Q: The target is bacterial small ribosomal subunit protein bS20.

Target sequence: MPNIKSAKKRMKTSAAKQELNKSVKSTISSQRRKLYEAIAAGDKSECEELFRAYGSSLDKAAKKGVIKANNASRRKSRAAARMASL

Starting antibody Fv, numbered sequentially along each chain: VH: QVQLQQSGPRLVRPSQTLSLTCAISGDSILSGSNAWSWIRQSPSRGLEWLGRTYPRIPGDNDYAVSVKSRITVNPDTSRNQFTLQLNSVTPEDTALYYCARLYFNVRSGERLYAYWGQGTLVTVSS VL: QSALTQPASVSGSPGQSITISCTGTSSDVGGYDSVSWYQQHPDKAPKVLLYEVSKRPSGVSSRFSGSKSGNTASLTISGLQAEDQADYHCSSDADDMDYVFGGGTKLTVL

Predicted structure:
Amino acid sequence: MPNIKSAKKRMKTSAAKQELNKSVKSTISSQRRKLYEAIAAGDKSECEELFRAYGSSLDKAAKKGVIKANNASRRKSRAAARMASL
Amino acid sequence: QVQLQQSGPRLVRPSQTLSLTCAISGDSILSGSNAWSWIRQSPSRGLEWLGRTYPRIPGDNDYAVSVKSRITVNPDTSRNQFTLQLNSVTPEDTALYYCARLYFNVRSGERLYAYWGQGTLVTVSS
Amino acid sequence: QSALTQPASVSGSPGQSITISCTGTSSDVGGYDSVSWYQQHPDKAPKVLLYEVSKRPSGVSSRFSGSKSGNTASLTISGLQAEDQADYHCSSDADDMDYVFGGGTKLTVL
Repeated sequence: MPNIKSAKKRMKTSAAKQELNKSVKSTISSQRRKLYEAIAAGDKSECEELFRAYGSSLDKAAKKGVIKANNASRRKSRAAARMASL
Repeated sequence: QVQLQQSGPRLVRPSQTLSLTCAISGDSILSGSNAWSWIRQSPSRGLEWLGRTYPRIPGDNDYAVSVKSRITVNPDTSRNQFTLQLNSVTPEDTALYYCARLYFNVRSGERLYAYWGQGTLVTVSS
Repeated sequence: QSALTQPASVSGSPGQSITISCTGTSSDVGGYDSVSWYQQHPDKAPKVLLYEVSKRPSGVSSRFSGSKSGNTASLTISGLQAEDQADYHCSSDADDMDYVFGGGTKLTVL
């Protein structure tokens, strides 16, 4: 197996982690806004695409420890409920 | 022609609630691809977005962090209007308040404010 | 507080071209092509001049043009006229808000 511990060691702890967290949260915020605007517009095909992308980003953020798993699950469930009201 | 007509008191005392109404004519508040916003303007802060409502998904309003604890934006679909309520005002809330319609296109990413109310100068003073 | 930096004032003579800058960060101006420009005459609501950096809505003169380089967007007004004397505001998307606005630029036509 490749040297995964060595790759993690190369990442500077505070500055690199702060930049990763900001980038991840920025992506999530943008995708949430686009999804909710697509729901408001009633664009079902765009909603499905954006919901998958938003859910994927939430799951990746939870795996990276940027957000908690329960937070990711709650956000996905809320978005699904809003899509169902279409 | 879409028009946004504002109404509400122009003088509010500190600690009270600032309340404004924006009435929409020439379009429905429920029209797709539109959201409805409050924006204020002061000499010290310039233009400042306060919040918006998506009437088709009520309860998912977006509010500026600076006012989030004090602001409510409510659509009233039966009267084709929406309101601003800003609680616990101080003289720092003295500003020219605008309502505006946000047009958005999710596929192109287009987002702009082409329609604005006439503005309401609200003074917060004892 | 304004998240986007604009010069407080600019001036020009009739017939000249002037440029107004709007500087943000990679999280707004640099990261998105969502910069808009608004013109505001005294006692009037803002009027959109440009959106998506350089696109003009119907009815806006071709004397208004826009560009972006890195984290700085620019509004250029060519063939300056007396009626161009107004305040000019830029805006861009932000992650946590609908728009962020610049502090505004007062254009004086000499």

A: The structures, and every verdict on whether binding rises, falls or holds, are computed rather than measured.

Q: What does VH R52->F/VH D60->I do?

A: Both sit in CDR-H2. VH R52 grazes target R33, while VH D60 rests against target Y36 and forms salt bridges with target R78 and R82. Computed binding goes down sharply. The mutant cannot be placed reliably on the target, so there are no new contacts to show which lost charge matters.

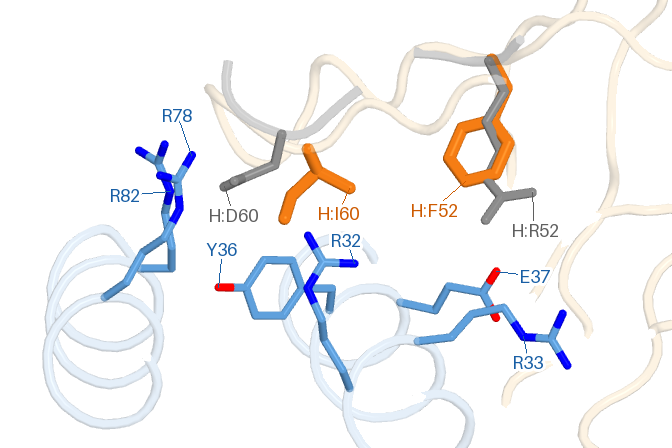
VH R52->F/VH D60->I is overlaid on the parent's pose, with old side chains gray, new ones orange, and target residues, including R33, Y36, R78 and R82, blue. In every panel, a dashed line is a polar contact in that particular model; the text counts only contacts that most of the models share.

Q: How about VH V106->K/VL D93->E?

A: VH V106 in CDR-H3 lies against target E37, A38 and E46, and VL D93 in CDR-L3 forms a salt bridge with target R33. This mutant ranks far worse than the parent, which is still the starting design. No dependable pose emerges. The charges look complementary, so the longer side chains may simply fit poorly.

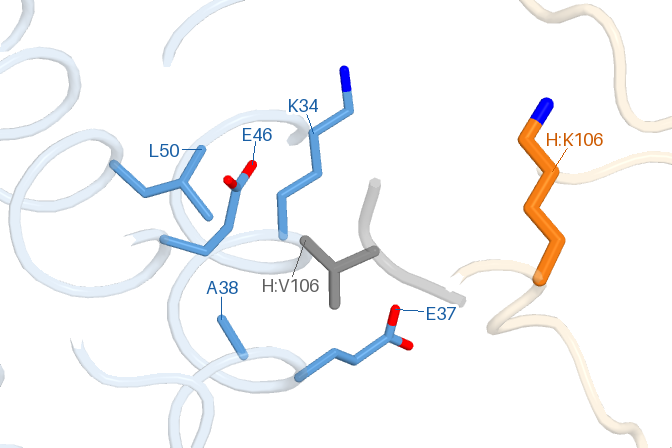
VH V106->K is overlaid on the parent's pose near target E37, A38 and E46.

Q: And VH D60->L/VL M97->F?

A: VH D60 meets target Y36, R78 and R82, whereas VL M97 in CDR-L3 has no lasting contact. The modelled interaction gets much stronger, and this mutant becomes the parent. VH L60 gives up the salt bridges but stays against target Y36, VL F97 reaches target S29 and R32, and VH I57 picks up target I39. Leucine plausibly suits the tyrosine ring better than aspartate does, though neither substitution is tested alone. Its acceptance also casts suspicion on VH R52->F in the earlier isoleucine mutant.

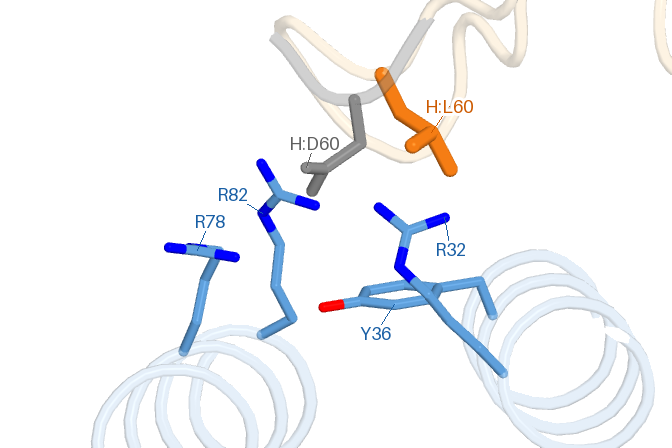
VH D60->L is shown with target R32, Y36, R78 and R82.

Q: What happens with VH R111->K/VL F97->N?

A: VH R111 in CDR-H3 pairs with the charge of target E37 and lies along target R33, despite both arginines being positive. VL F97 touches target S29 and R32. Computed binding goes down. VH K111 keeps the salt bridge but loses target R33, while VL N97 hydrogen-bonds to target S29 and R33. Arginine's flat head may offer packing that lysine cannot, but either substitution could be responsible.

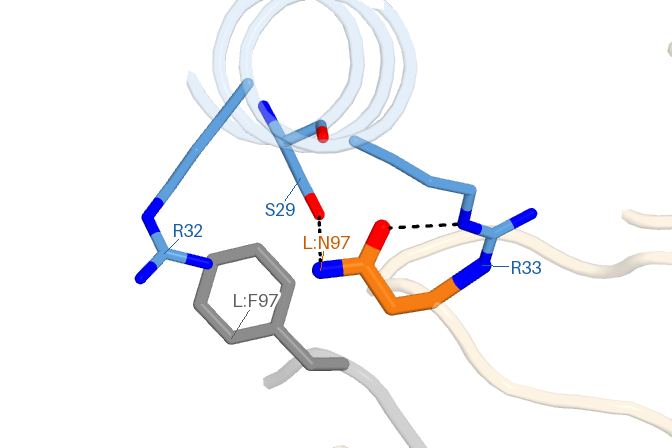
VL F97->N appears beside target S29, R32 and R33.

Q: What about VH R111->H/VL D96->G?

A: VH R111 engages target R33 and E37; VL D96 in CDR-L3 has no steady partner. The mutant ranks worse. VH H111 makes a hydrogen bond to target E37 in place of the salt bridge and leaves target R33, while VL G96 just brushes target S29. Histidine, shorter and mostly neutral, is probably a poorer match for glutamate, and glycine may also loosen its loop.

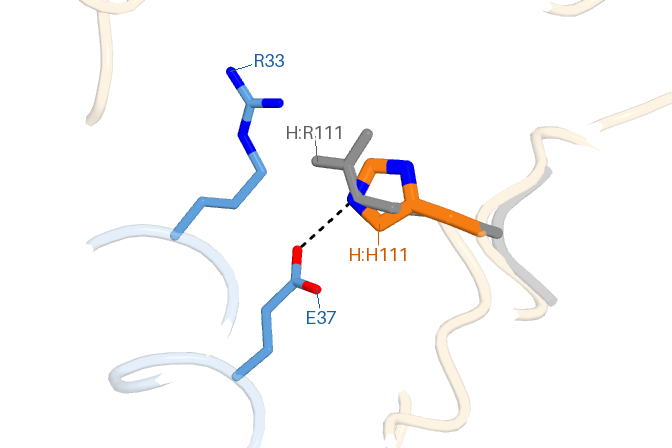
VH R111->H is drawn with target R33 and E37.

Q: How does VH G32->Y/VL F97->G fare?

A: VH G32 in CDR-H1 shares a backbone-to-backbone hydrogen bond with target A41, and VL F97 covers target S29 and R32. Computed binding goes up, making this the new parent. VH Y32 now packs against target A41, while VL G97 has no persistent contact. The tyrosine may add useful buried surface, although its share cannot be separated from the glycine's. The phenylalanine's contacts appear dispensable in this combination.

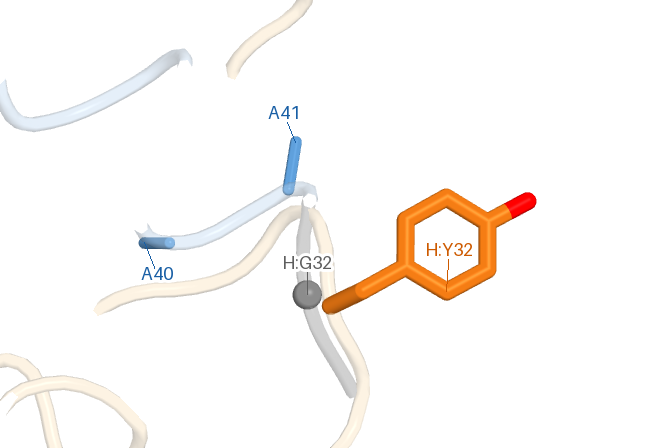
VH G32->Y is shown next to target A40 and A41.

Q: What comes of VH I57->T/VH R107->S?

A: VH I57 in CDR-H2 nestles among target Y36, I39, A40 and R82. VH R107 in CDR-H3 forms salt bridges with target D43 and E46 and a hydrogen bond with target S45. The modelled interaction gets much weaker. VH T57 retains only target A40, and VH S107 scarcely reaches the acids. VH R56 also stops packing against target A40, although VL D95 gains target S29. The smaller polar residues seem to sacrifice both hydrophobic coverage and charge pairing.

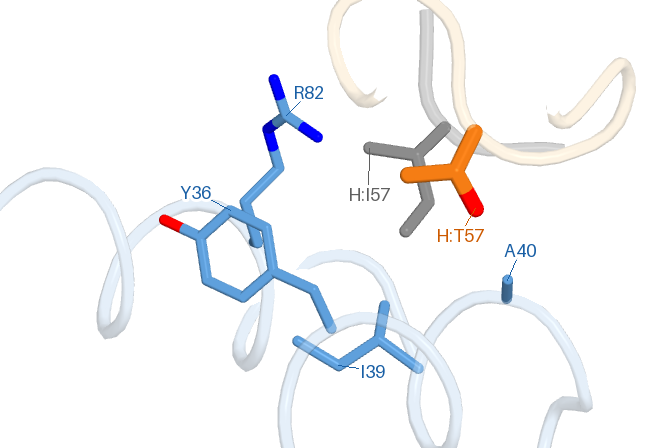
VH I57->T appears with target Y36, I39, A40 and R82.

Q: And VH R56->L/VL D93->F?

A: VH R56 in CDR-H2 leans on target A40 and hydrogen-bonds to its backbone, while VL D93 pairs with target R33. This mutant ranks far below the parent. VH L56 and VL F93 still touch those respective partners, but the hydrogen bond and salt bridge are gone. Nonpolar contact apparently cannot replace the polar interaction at one or both sites.

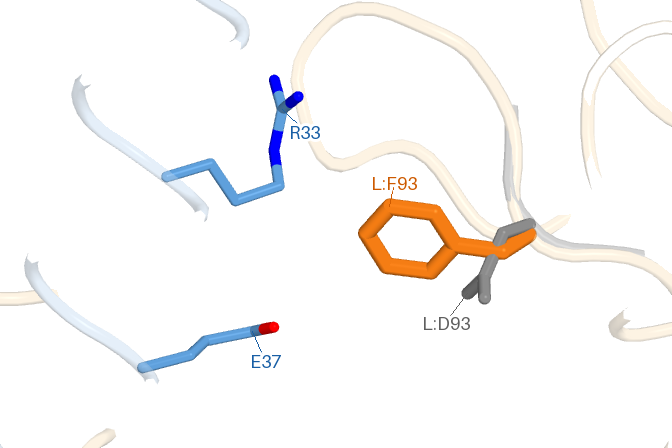
VL D93->F is shown near target R33 and E37, with the parent overlaid on the mutant's pose.

Q: What is the effect of VH R111->Y/VL S26->P?

A: VH R111 spans target R33 and E37, and VL S26 in CDR-L1 only skims target K22 and S26. The modelled interaction gets weaker. VH Y111 keeps the packing against target R33 but loses the salt bridge. VL P26 has no steady contact, though nearby VL Y32 gains target S26 and S29. Tyrosine preserves what lysine lost and loses what lysine preserved, which suggests arginine is useful for doing both jobs.

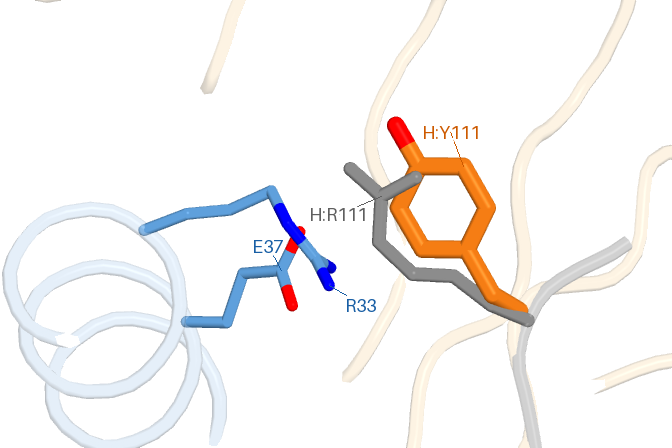
VH R111->Y is drawn beside target R33 and E37.

Q: How about VH F104->L/VL D95->S?

A: VH F104 in CDR-H3 rests on target E37, and VL D95 in CDR-L3 touches and hydrogen-bonds to target S26. Computed binding drops steeply. The pose is too uncertain to read, so loss of the ring and loss of the carboxylate both remain possible causes.

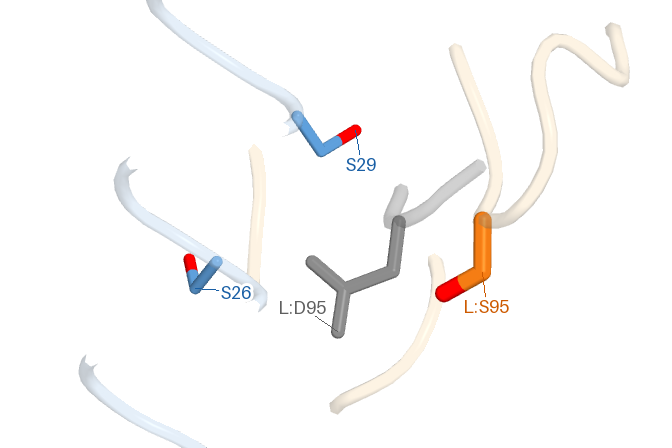
VL D95->S appears with target S26 and S29.

Q: What does VH R111->W/VL D95->S give?

A: In the parent, VH R111 contacts target R33 and E37, and VL D95 holds target S26. The mutant ranks far worse and has no trustworthy pose. Tryptophan is bulky and cannot form a salt bridge, but VL D95->S is common to this large drop and the previous one, so it may contribute too.

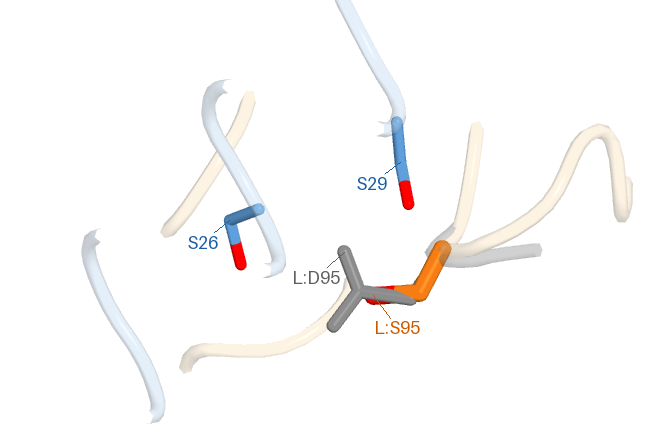
VL D95->S is overlaid on the parent's pose beside target S26 and S29.

Q: And VH I57->Y/VL D93->N?

A: VH I57 fits against target Y36, I39, A40 and R82, while VL D93 counters the charge of target R33. The modelled interaction weakens greatly, leaving no reliable contacts to inspect. Tyrosine might crowd the isoleucine's site, and asparagine keeps aspartate's shape without its charge, but these explanations rest on chemistry alone.

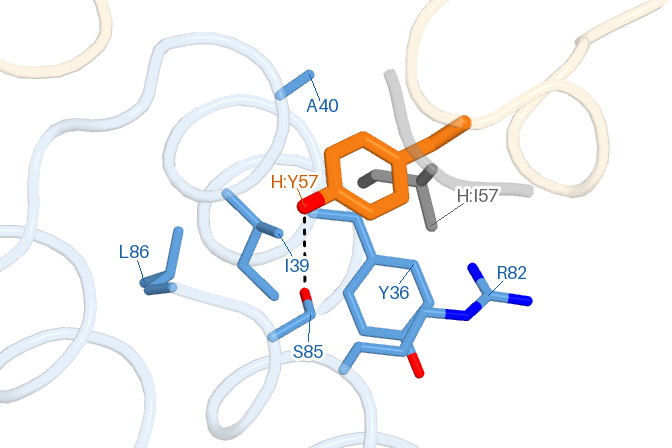
VH I57->Y is shown among target Y36, I39, A40, R82, S85 and L86.

Q: What happens with VH Y32->W/VH R111->L?

A: VH Y32 sits on target A41, and VH R111 meets target R33 and E37. Computed binding goes far down. VH W32 spreads over target A40, A41 and G42, and VH L60 gains target R82, but VH L111 hardly reaches the arginine's partners. VH Y54 also loses its hydrogen bond and packing with target E37, and VH R56 its packing with target A40. The added surface probably cannot offset the disruption around target E37.

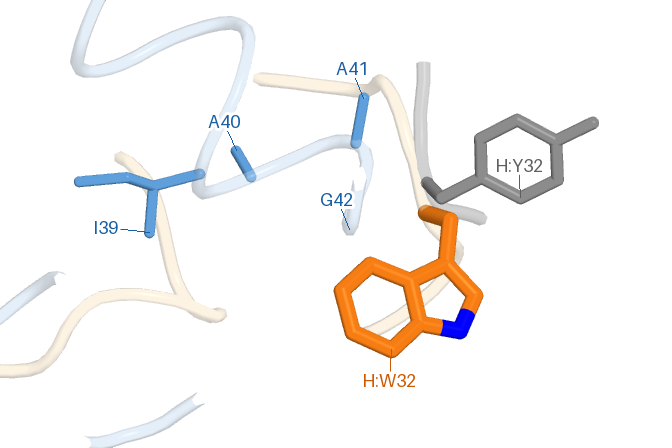
VH Y32->W appears alongside target I39, A40, A41 and G42.

Q: Where does VH Y32->D/VH F104->E rank?

A: VH Y32 and VH F104 lie against target A41 and E37, respectively. The mutant ranks far worse, and its placement is uncertain. Both rings give way to acids, and a glutamate at VH 104 could be repelled by target E37.

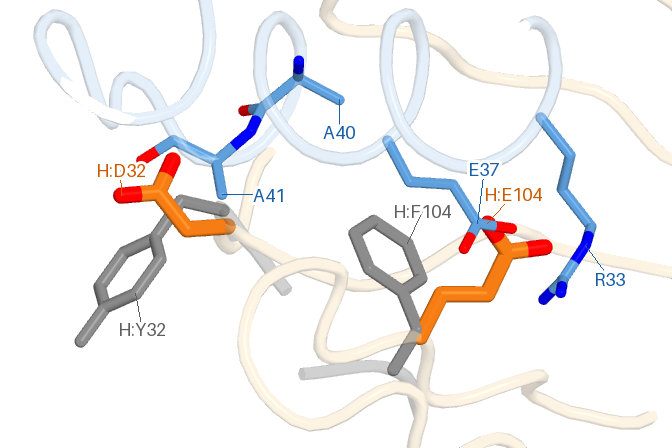
VH Y32->D/VH F104->E is overlaid on the parent's pose near target R33, E37, A40 and A41.

Q: What about VH L102->R/VH F104->Y?

A: Both CDR-H3 residues face target E37, VH L102 with a glancing touch and VH F104 with closer packing. The modelled interaction gets far weaker. VH R102 forms a salt bridge to target E37 but comes near the positive target R33. VH Y104 still packs against target E37, while VH Y54 loses its hydrogen bond there. The new salt bridge may cost more in repulsion and displaced bonding than it returns, and the added hydroxyl could also interfere.

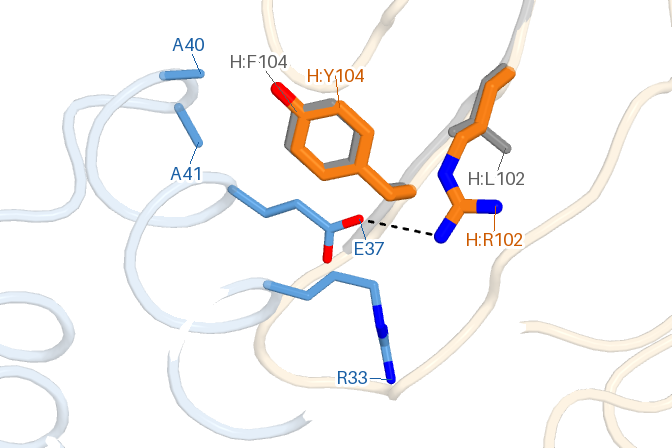
VH L102->R/VH F104->Y is drawn with target R33, E37, A40 and A41.

Q: How does VH F104->M/VL S26->F do?

A: VH F104 presses against target E37, and VL S26 lightly brushes target K22 and S26. Computed binding falls sharply, with no credible pose to explain why. Every mutant replacing VH F104 shows a large predicted loss, hinting that phenylalanine's exact shape matters, though each carries another substitution.

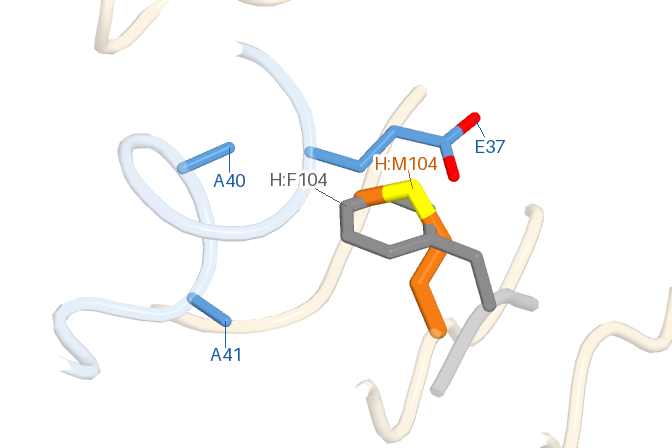
VH F104->M is shown beside target E37, A40 and A41.

Q: And VH Y54->R/VH R107->T?

A: VH Y54 in CDR-H2 touches and hydrogen-bonds to target E37, while VH R107 engages target D43, S45 and E46. This mutant ranks much worse and cannot be positioned with confidence. Threonine, like serine before it, lacks the reach and charge to pair with those acids, and arginine may fit poorly in the tyrosine's place.

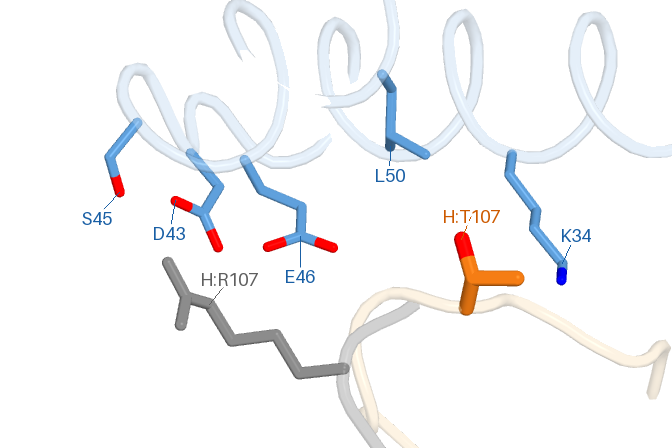
VH R107->T is overlaid on the parent's pose near target D43, S45 and E46.

Q: Which design ranks best overall?

A: The one carrying VH G32->Y/VH D60->L/VL M97->G relative to the start. It ranks far better than the starting design, and its predicted interface is moderately confident.

Its sequence: VH: QVQLQQSGPRLVRPSQTLSLTCAISGDSILSYSNAWSWIRQSPSRGLEWLGRTYPRIPGLNDYAVSVKSRITVNPDTSRNQFTLQLNSVTPEDTALYYCARLYFNVRSGERLYAYWGQGTLVTVSS VL: QSALTQPASVSGSPGQSITISCTGTSSDVGGYDSVSWYQQHPDKAPKVLLYEVSKRPSGVSSRFSGSKSGNTASLTISGLQAEDQADYHCSSDADDGDYVFGGGTKLTVL

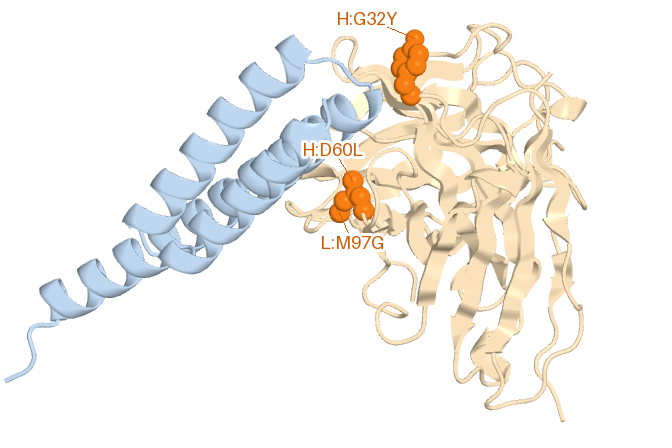
The whole final complex shows the target in pale blue, the binder in pale orange, and side chains that differ from the start as orange spheres.

Q: What does this target want from a binder?

A: The predictions favor hydrophobic and aromatic coverage of the helical patch at target Y36, I39, A40 and A41, supplied by VH L60, VH I57 and VH Y32, with VH R56 bonding to the backbone of target A40. Around target E37 they favor a hydrogen-bonding tyrosine at VH 54, phenylalanine at VH 104, compact valine at VH 106, and arginine at VH 111, which also lies along target R33. Elsewhere they prefer matched polar partners: VH R107 for target D43 and E46, VL D93 for target R33, and VL D95 for target S26. VL 97 appears not to need a large side chain.

They disfavor shortening or neutralizing those charged side chains, swapping VH I57 for a polar or bulkier residue, and adding further charge around target R33 and E37. Because the substitutions come in pairs, these preferences for individual positions remain inferences.